Side-chain replacements in a minibinder against a Micromonospora HIT family protein

The target was a histidine triad (HIT) family protein from Micromonospora, possibly a single domain of it: MNLSCVFCSVTAGVTDPGVCLAVNNEFVVFPALHQRPNNRGHMLLVPAGHVGGIADVPPEKAGPMLAALQVTTQAVKAAFGASGTTVRLNLGPPAQDIFHLHWHIIPRYVGDDFNSAKSSEVPLNERLQLTAKLGQHLVRRASTRVRK

The starting binder had this sequence: MSPELRRLVARLFEATPEMARTFREFRREGTDESAERSAEATVDFPEAYFAVLDMGPDPQAILRQ

Modelled complex:
């Protein structure tokens, strides 16, 4: 664990309890602090343990990472009714500003102004809503689960 | 506080520590089973949370008391 890393604090459940949803034994997902107005549901998929960038991913985590990407992209699309997703990885300065590996997974729609719209910070209760909505489509990788 | 709101707040106080407990277990154990338990509790928590929010009070303010 990197004690100075804010993402380590989130993935440890210390910062913003309830925002972080376990995807599998190695990966978690939580909403980005900033959300585009037309693309609400922008998620960060991160390793639970501190890994700086994709070159630092141990071989044993590659499978869990791909599995997490597969299920999370489908869950984001379903949960937010998206036509598709943008999946993005920023590596190194100036592209990467937090050095804990994080995949951006962003719901997309026709005419969403993705390249011109500005993100803004959203409050915790809205991020908890995003987590809940995603979780209803993500829970149980081993079998289909319908929430009652 | 109305009786209905009081009941919903009680549910929030029950669900919150369960979510926190199961997530800590997941982080400690790092198994698919603990991840699944944590995910289920994290999904279950918002029902109580948003039931309170829909009544007007801010659940974050309530949980900080």
């Amino acid at each position: 664990m990197n004690l100075s890393c804010v993402f380590c604090s989130v993935t440890a459940g210390v910062t913003d309890p309830g925002v972080c949803l376990a995807v599998n034994n190695e990966f978690v997902v939580f909403p980005a602090l900033h959300q585009r107005p037309n693309n609400r549901g922008h998620m960060l998929l991160v390793p639970a343990g501190h890994v700086g960038g994709i070159a630092d991913v141990p071989p044993e985590k590659a499978g869990p990472m791909l599995a997490a990407l597969q299920v999370t992209t489908q869950a984001v699309k379903a949960a937010f009714g998206a036509s598709g997703t943008t999946v993005r990885l920023n590596l190194g300065p100036p592209a990467q500003d937090i050095f804990h590996l994080h995949w951006h997974i962003i719901p997309r729609y026709v005419g969403d102004d993705f390249n011109s719209a500005k993100s803004s910070e959203v409050p915790l209760n809205e991020r908890l809503q995003l987590t809940a909505k995603l979780g209803q489509h993500l829970v149980r990788r081993a079998s289909t689960r319908v929430r009652k | 506080m109305s009786p209905e709101l009081r009941r919903l707040v009680a549910r929030l106080f029950e669900a919150t520590p369960e979510m926190a407990r199961t997530f800590r277990e997941f982080r400690r154990e790092g198994t698919d089973e603990s991840a699944e338990r944590s995910a289920e509790a994290t999904v279950d928590f918002p029902e109580a949370y948003f039931a309170v929010l829909d009544m007007g009070p801010d659940p974050q303010a309530i949980l900080r008391q």

Every structure described here, and every gain, loss or tie, was a computational estimate rather than a measurement.

1. With Leu53Lys, in the binder's second helix, the predicted hold on the target tightened. Both side chains only grazed target Asn125, so the local contacts did not explain the gain. Elsewhere, binder Glu47 picked up a salt bridge to target Arg141. This variant became the baseline, the best design so far and the one on which further replacements were made.

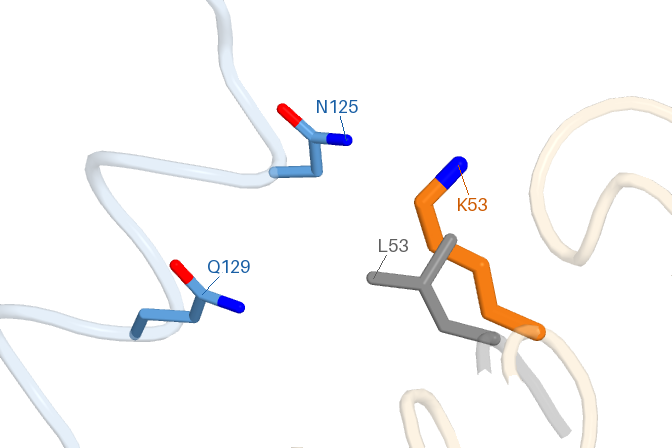
Leu53Lys near target Asn125 and Gln129, with the old side chain in gray, the new one in orange and target residues in blue. Throughout, dashed lines are the polar contacts of just the one model drawn; only those that persist from model to model count as bonds in the text.

2. Phe45Trp, also in the second helix, far outperformed the baseline in the predictions. Phenylalanine had rested against Leu128 in a target helix; tryptophan kept that contact and also reached Gly18 in a target loop. Glycine leaves its backbone exposed, so the broader ring probably helped by covering it. Binder Lys53 settled against target Asn125, although the salt bridge from binder Glu47 to target Arg141 disappeared. Trp45 was kept.

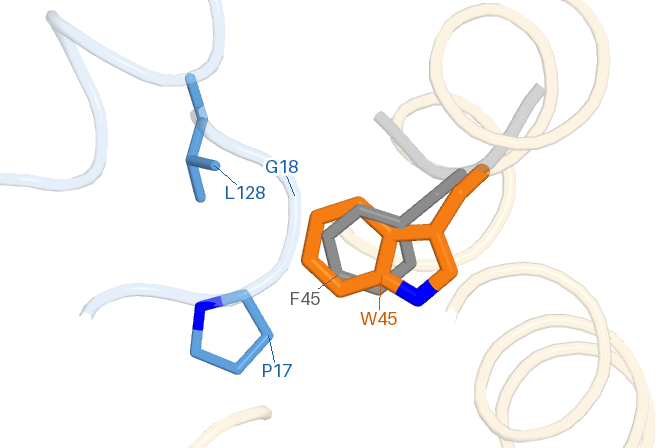
Phe45Trp with target Pro17, Gly18 and Leu128.

3. Introducing Ala39Val into the second helix decreased the binder's predicted affinity. Valine retained the contact with target Val139 and added target Ala22. Meanwhile, target Asn25 gained a hydrogen bond from the backbone of binder Gly30 but lost its packing against binder Asp32. Valine branches right beside the backbone, which may have suited this helical site poorly despite the added contact. Alanine stayed.

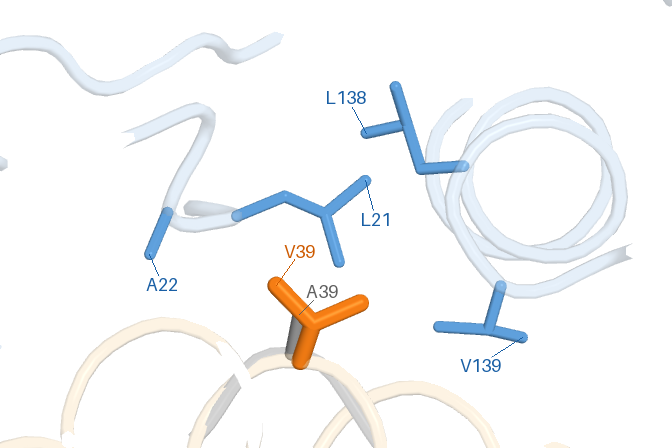
Ala39Val with target Leu21, Ala22, Leu138 and Val139.

4. If Gly30Tyr was made, in the loop between the binder's helices, binding was expected to be far poorer. Glycine had only brushed target Asn25, and the variant could not be placed reliably on the target. The loop may have needed a backbone shape that glycine adopts more easily than other residues. The baseline stood.

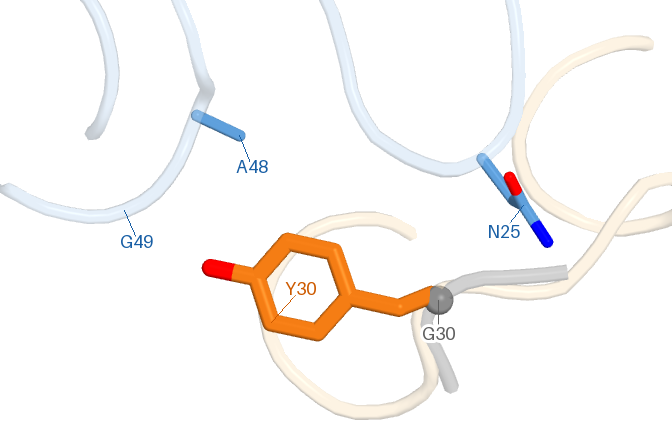
Gly30Tyr with target Asn25, Ala48 and Gly49.

5. With Phe50Trp, in the second helix, the modelled grip loosened sharply. Phenylalanine had lain against target Asn125, Leu128 and Gln129, whereas tryptophan met only Gln129. Binder Met19, Trp45 and Lys53 also lost their respective contacts with target Pro17, Gly18 and Asn125. The larger ring seemed to fit badly, giving up hydrophobic packing that mattered in this baseline. It was not kept.

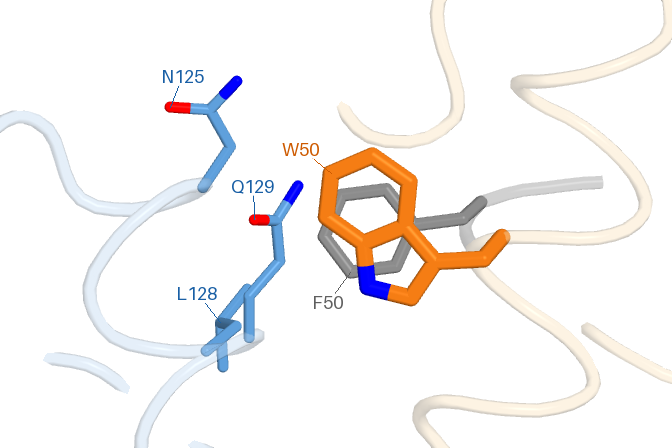
Phe50Trp with target Asn125, Leu128 and Gln129.

6. Asp32Asn, at the start of the second helix, was predicted to outperform the baseline. Both residues sat against target Asn25 and hydrogen-bonded to its backbone, and the only new contact was between binder Val43 and target Arg141. A neutral side chain may have been cheaper to shield from water than a charged one, though the contacts did not establish this. Asn32 was carried forward.

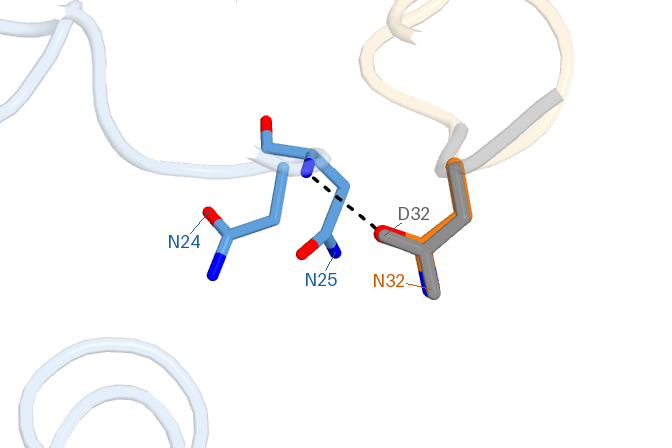
Asp32Asn beside target Asn24 and Asn25.

7. Putting Phe50Met into the binder greatly decreased its computed affinity. Methionine still touched target Gln129 but no longer reached target Leu128. Being hydrophobic was apparently not enough here, perhaps because a flexible chain covered this stretch of target helix less well than a flat ring. Phe50 stayed.

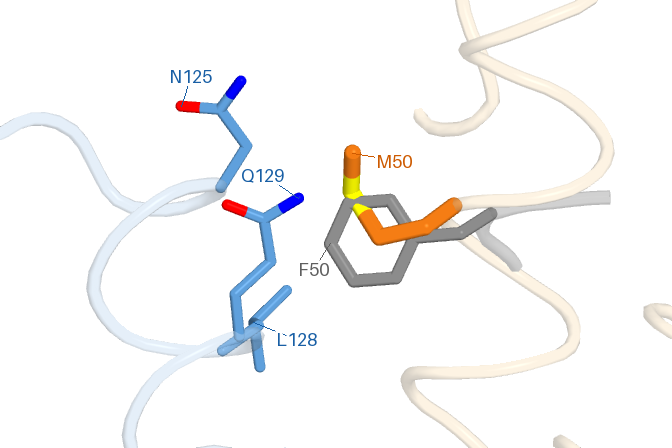
Phe50Met with target Asn125, Leu128 and Gln129.

8. If Glu40Asp was made in the second helix, poorer binding was expected. Glutamate had lightly touched target Val139 and Arg140, while the shorter aspartate found no lasting partner. Binder Ala39 and Val43 both lost target Val139, and Val43 also lost target Arg141. Since the charge was unchanged, reduced reach or aspartate's weaker preference for helices was the likelier cause. Glu40 was retained.

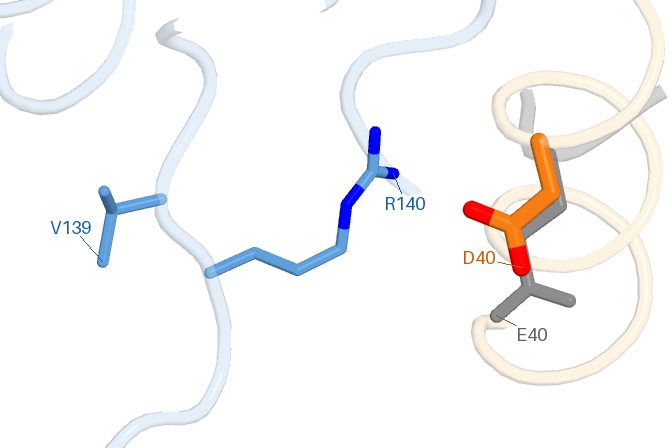
Glu40Asp near target Val139 and Arg140.

9. With Ala35Asn/Asp44Tyr, both in the second helix, the predicted hold became much weaker. In the baseline, binder Ala35 had nestled against target Asn24 and binder Asp44 had formed a salt bridge with target Arg141. The variant had no dependable bound arrangement. Crowding at the alanine site and loss of the charge pair were both plausible, but their effects could not be separated. Neither replacement was kept.

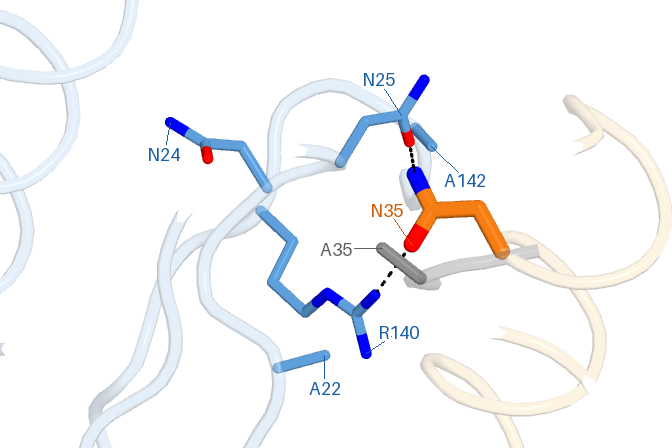
Ala35Asn with target Ala22, Asn24, Asn25 and Arg140.

10. Phe50Gln fell far below the baseline in the predictions. Where the ring had touched target Leu128 and Gln129, glutamine made no persistent contact. Binder Met19, Ala39 and Trp45 also came away from target Pro17, Val139 and Gly18, respectively. The long polar side chain apparently offered nothing in exchange for the lost packing, and it was dropped.

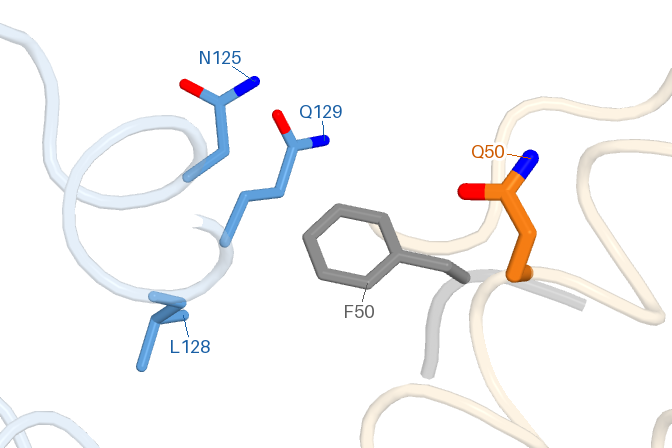
Phe50Gln with target Asn125, Leu128 and Gln129.

11. Introducing Ala39Glu/Glu40Ala cut the predicted affinity severely. Binder residue 39 traded target Val139 for Leu138, and residue 40 lost its light touch on the target. Binder Thr42 gained target Gly18, but binder Val43 lost target Val139 and Arg141, and binder Asp44 lost its salt bridge. Moving a carboxylate next to hydrophobic residues was probably costly, though neither replacement was tested alone. The baseline was unchanged.

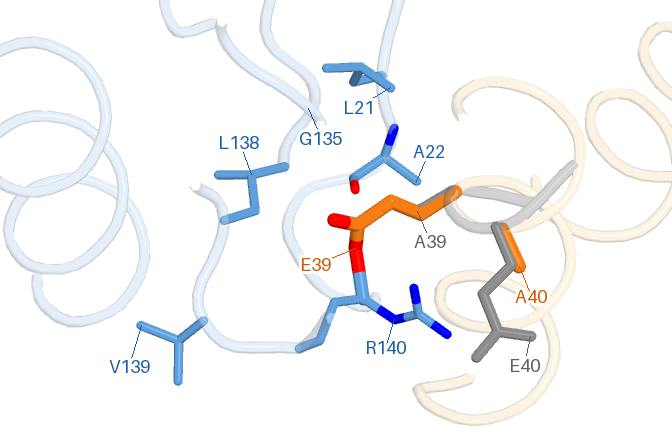
Ala39Glu/Glu40Ala with target Leu21, Leu138, Val139 and Arg140.

12. If Arg27Tyr was made in the first helix, binding was predicted to be much poorer. Arginine had lain against target Thr11 and Ala48 and hydrogen-bonded to the backbone of each. Tyrosine presumably could not reproduce that combination of flexible reach and hydrogen-bond donors, although the variant's placement was too uncertain to assign new contacts. Arg27 stayed.

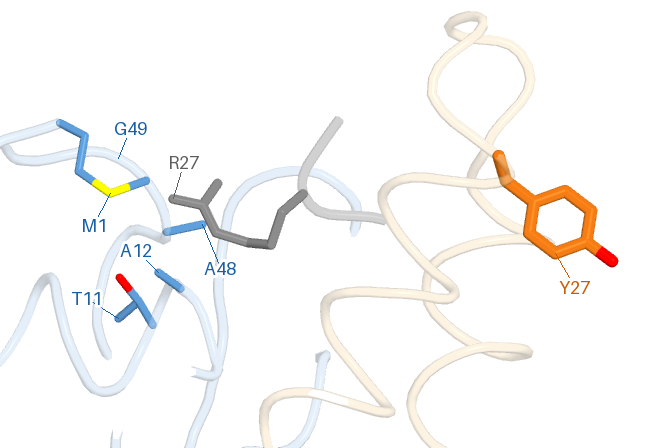
Arg27Tyr, overlaid on the earlier design's pose, with target Thr11, Ala12, Ala48 and Gly49.

13. With Arg27Asn/Ala35Glu, the computed hold loosened greatly. No trustworthy bound structure emerged. Asparagine was probably too short to span target Thr11 and Ala48 as arginine had, while glutamate put bulk and charge where alanine had met target Asn24. Either could have caused the loss, and both were discarded.

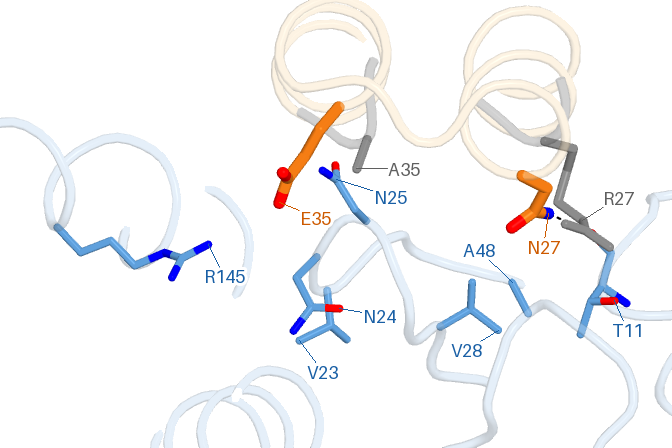
Arg27Asn/Ala35Glu with target Thr11, Asn24, Asn25 and Ala48.

14. Lys53Leu, which restored the starting residue, roughly matched the baseline in the predictions. Lysine's contact with target Asn125 faded to a glancing one, and binder Val43 lost target Arg141. Lysine's earlier advantage did not reappear, suggesting that it depended on the rest of the binder. Lys53 remained in place.

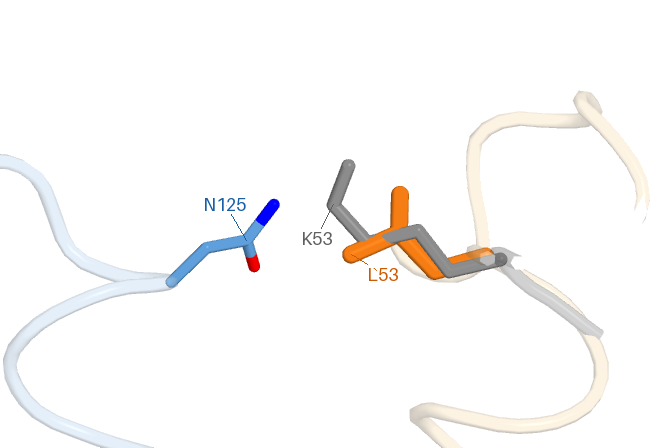
Lys53Leu beside target Asn125.

15. Introducing Ala35Leu/Asp44Glu greatly lowered the modelled affinity. Leucine touched target Asn25 as well as Asn24, but glutamate failed to keep aspartate's salt bridge to target Arg141, and the binder shifted. Binder Phe23 exchanged target Ala12 for Ala22 and Val28, while binder Met19 and Phe26 lost target Pro17 and Val28, respectively. A new hydrogen bond from binder Asn32 to target Asn25 did not compensate. Leucine's bulk may have displaced the binder, but that was not isolated. The pair was rejected.

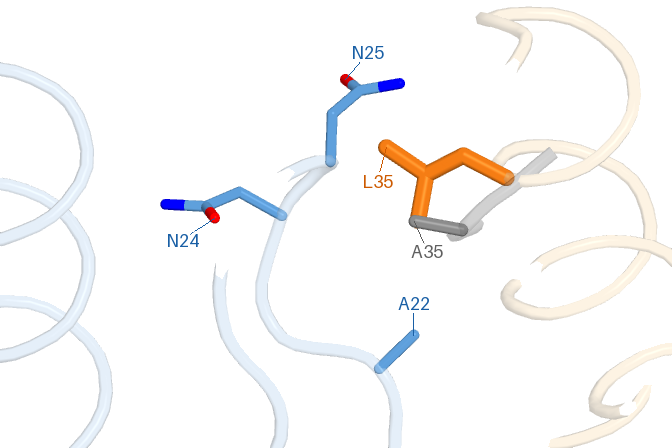
Ala35Leu with target Ala22, Asn24 and Asn25.

16. If Ala39Leu/Pro46Leu was made in the second helix, better binding was expected. Binder Leu39 reached target Leu21 and Leu138 in addition to Val139, and binder Leu46 reached target Leu128 and Thr131 in addition to Ala132. Binder Thr42 gained target Gly18 and binder Phe50 gained target Ala132, while binder Val43 lost target Arg141. Both leucines plausibly filled hydrophobic space, and removing proline may have steadied the helix, but the credit belonged to the pair. This became the baseline.

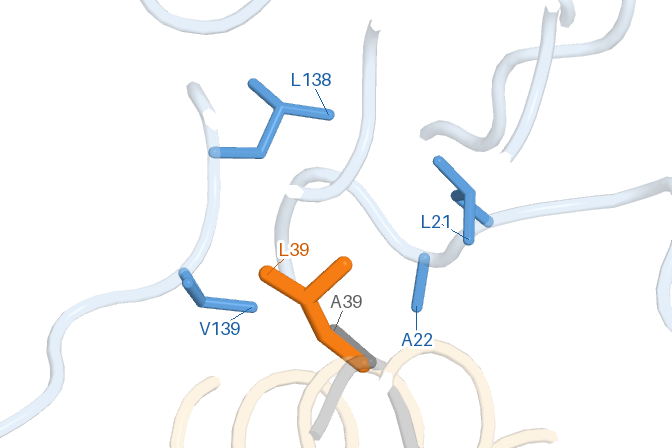
Ala39Leu with target Leu21, Ala22, Leu138 and Val139.

17. With Thr31Ser, in the binder's connecting loop, the predicted hold was essentially unchanged. Either residue merely skimmed target Asn25, so threonine's extra methyl group seemed to contribute little. The baseline kept Thr31.

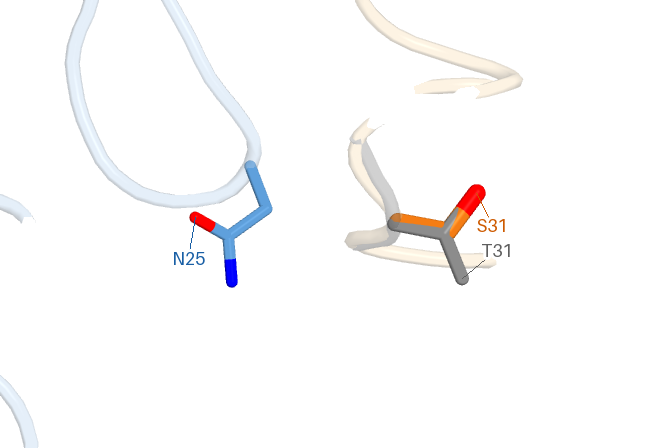
Thr31Ser near target Asn25.

18. Asn32Thr/Leu39Met came out about level with the baseline in the calculations. Methionine touched target Leu21, Leu138 and Val139 just as leucine had. Threonine lost the hydrogen bond to the backbone of target Asn25 and made only faint contact there. That bond may have been dispensable, unless methionine offset its loss. Neither replacement was adopted.

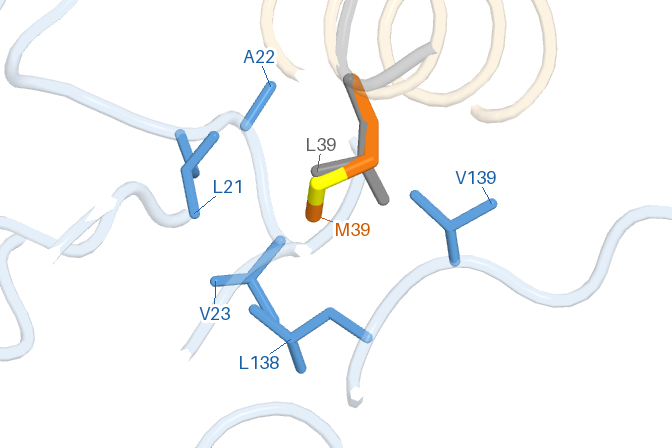
Leu39Met with target Leu21, Ala22, Leu138 and Val139.

19. Introducing Phe50Thr left the predicted affinity about the same. Threonine gave up target Leu128 and Ala132, but stayed against target Gln129 and formed a hydrogen bond to it. That bond may have paid for the lost packing. Binder Leu46, absent when the other replacements here were tried, also now covered Leu128 and Ala132 and may have made the ring less necessary. Phe50 was retained.

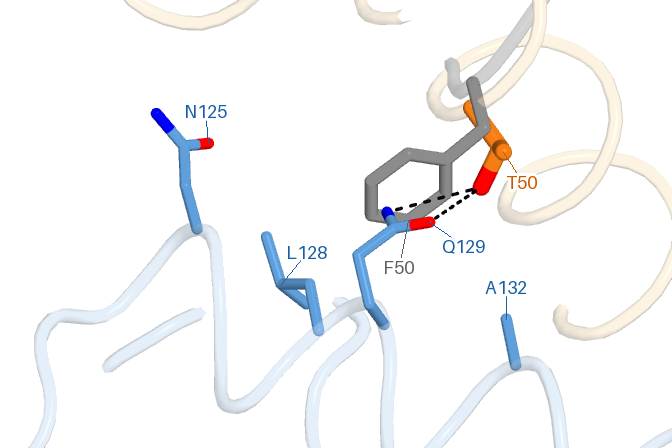
Phe50Thr with target Asn125, Leu128, Gln129 and Ala132.

The best design overall was variant 16, carrying Asp32Asn/Ala39Leu/Phe45Trp/Pro46Leu/Leu53Lys. It was predicted to bind far better than the starting design, with a confidently modelled interface. Its sequence was: MSPELRRLVARLFEATPEMARTFREFRREGTNESAERSLEATVDWLEAYFAVKDMGPDPQAILRQ

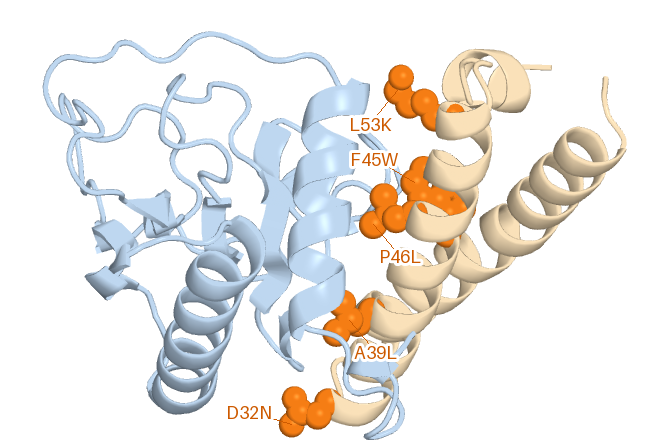
The whole final complex, with the target in pale blue, the binder in pale orange and side chains that differ from the start as orange spheres.

The predictions favored broad hydrophobic coverage from the binder's second helix. That meant tryptophan at 45 to span target Gly18 and Leu128, together with leucine at 46 against target Leu128, Thr131 and Ala132, and leucine or possibly methionine at 39 against target Leu21, Leu138 and Val139. Binder position 50 suited phenylalanine, with threonine comparable once both leucines were present. In the first helix, binder Met19, Phe23 and Phe26 supplied further packing but were never varied.

Among polar residues, the predictions favored binder Arg27 for bonding to the target backbone, a neutral residue such as asparagine at 32, and binder Glu40 and Asp44, which joined Glu47 in salt bridges to target Arg141 in the final model. Binder positions 31 and 53 looked more forgiving. The predictions went against tyrosine at binder positions 27 and 30, valine at 39, aspartate at 40, and tryptophan, methionine or glutamine at 50. Enlarging binder Ala35, replacing Asp44 or placing glutamate at 39 also looked unfavorable, though that evidence came only from paired replacements.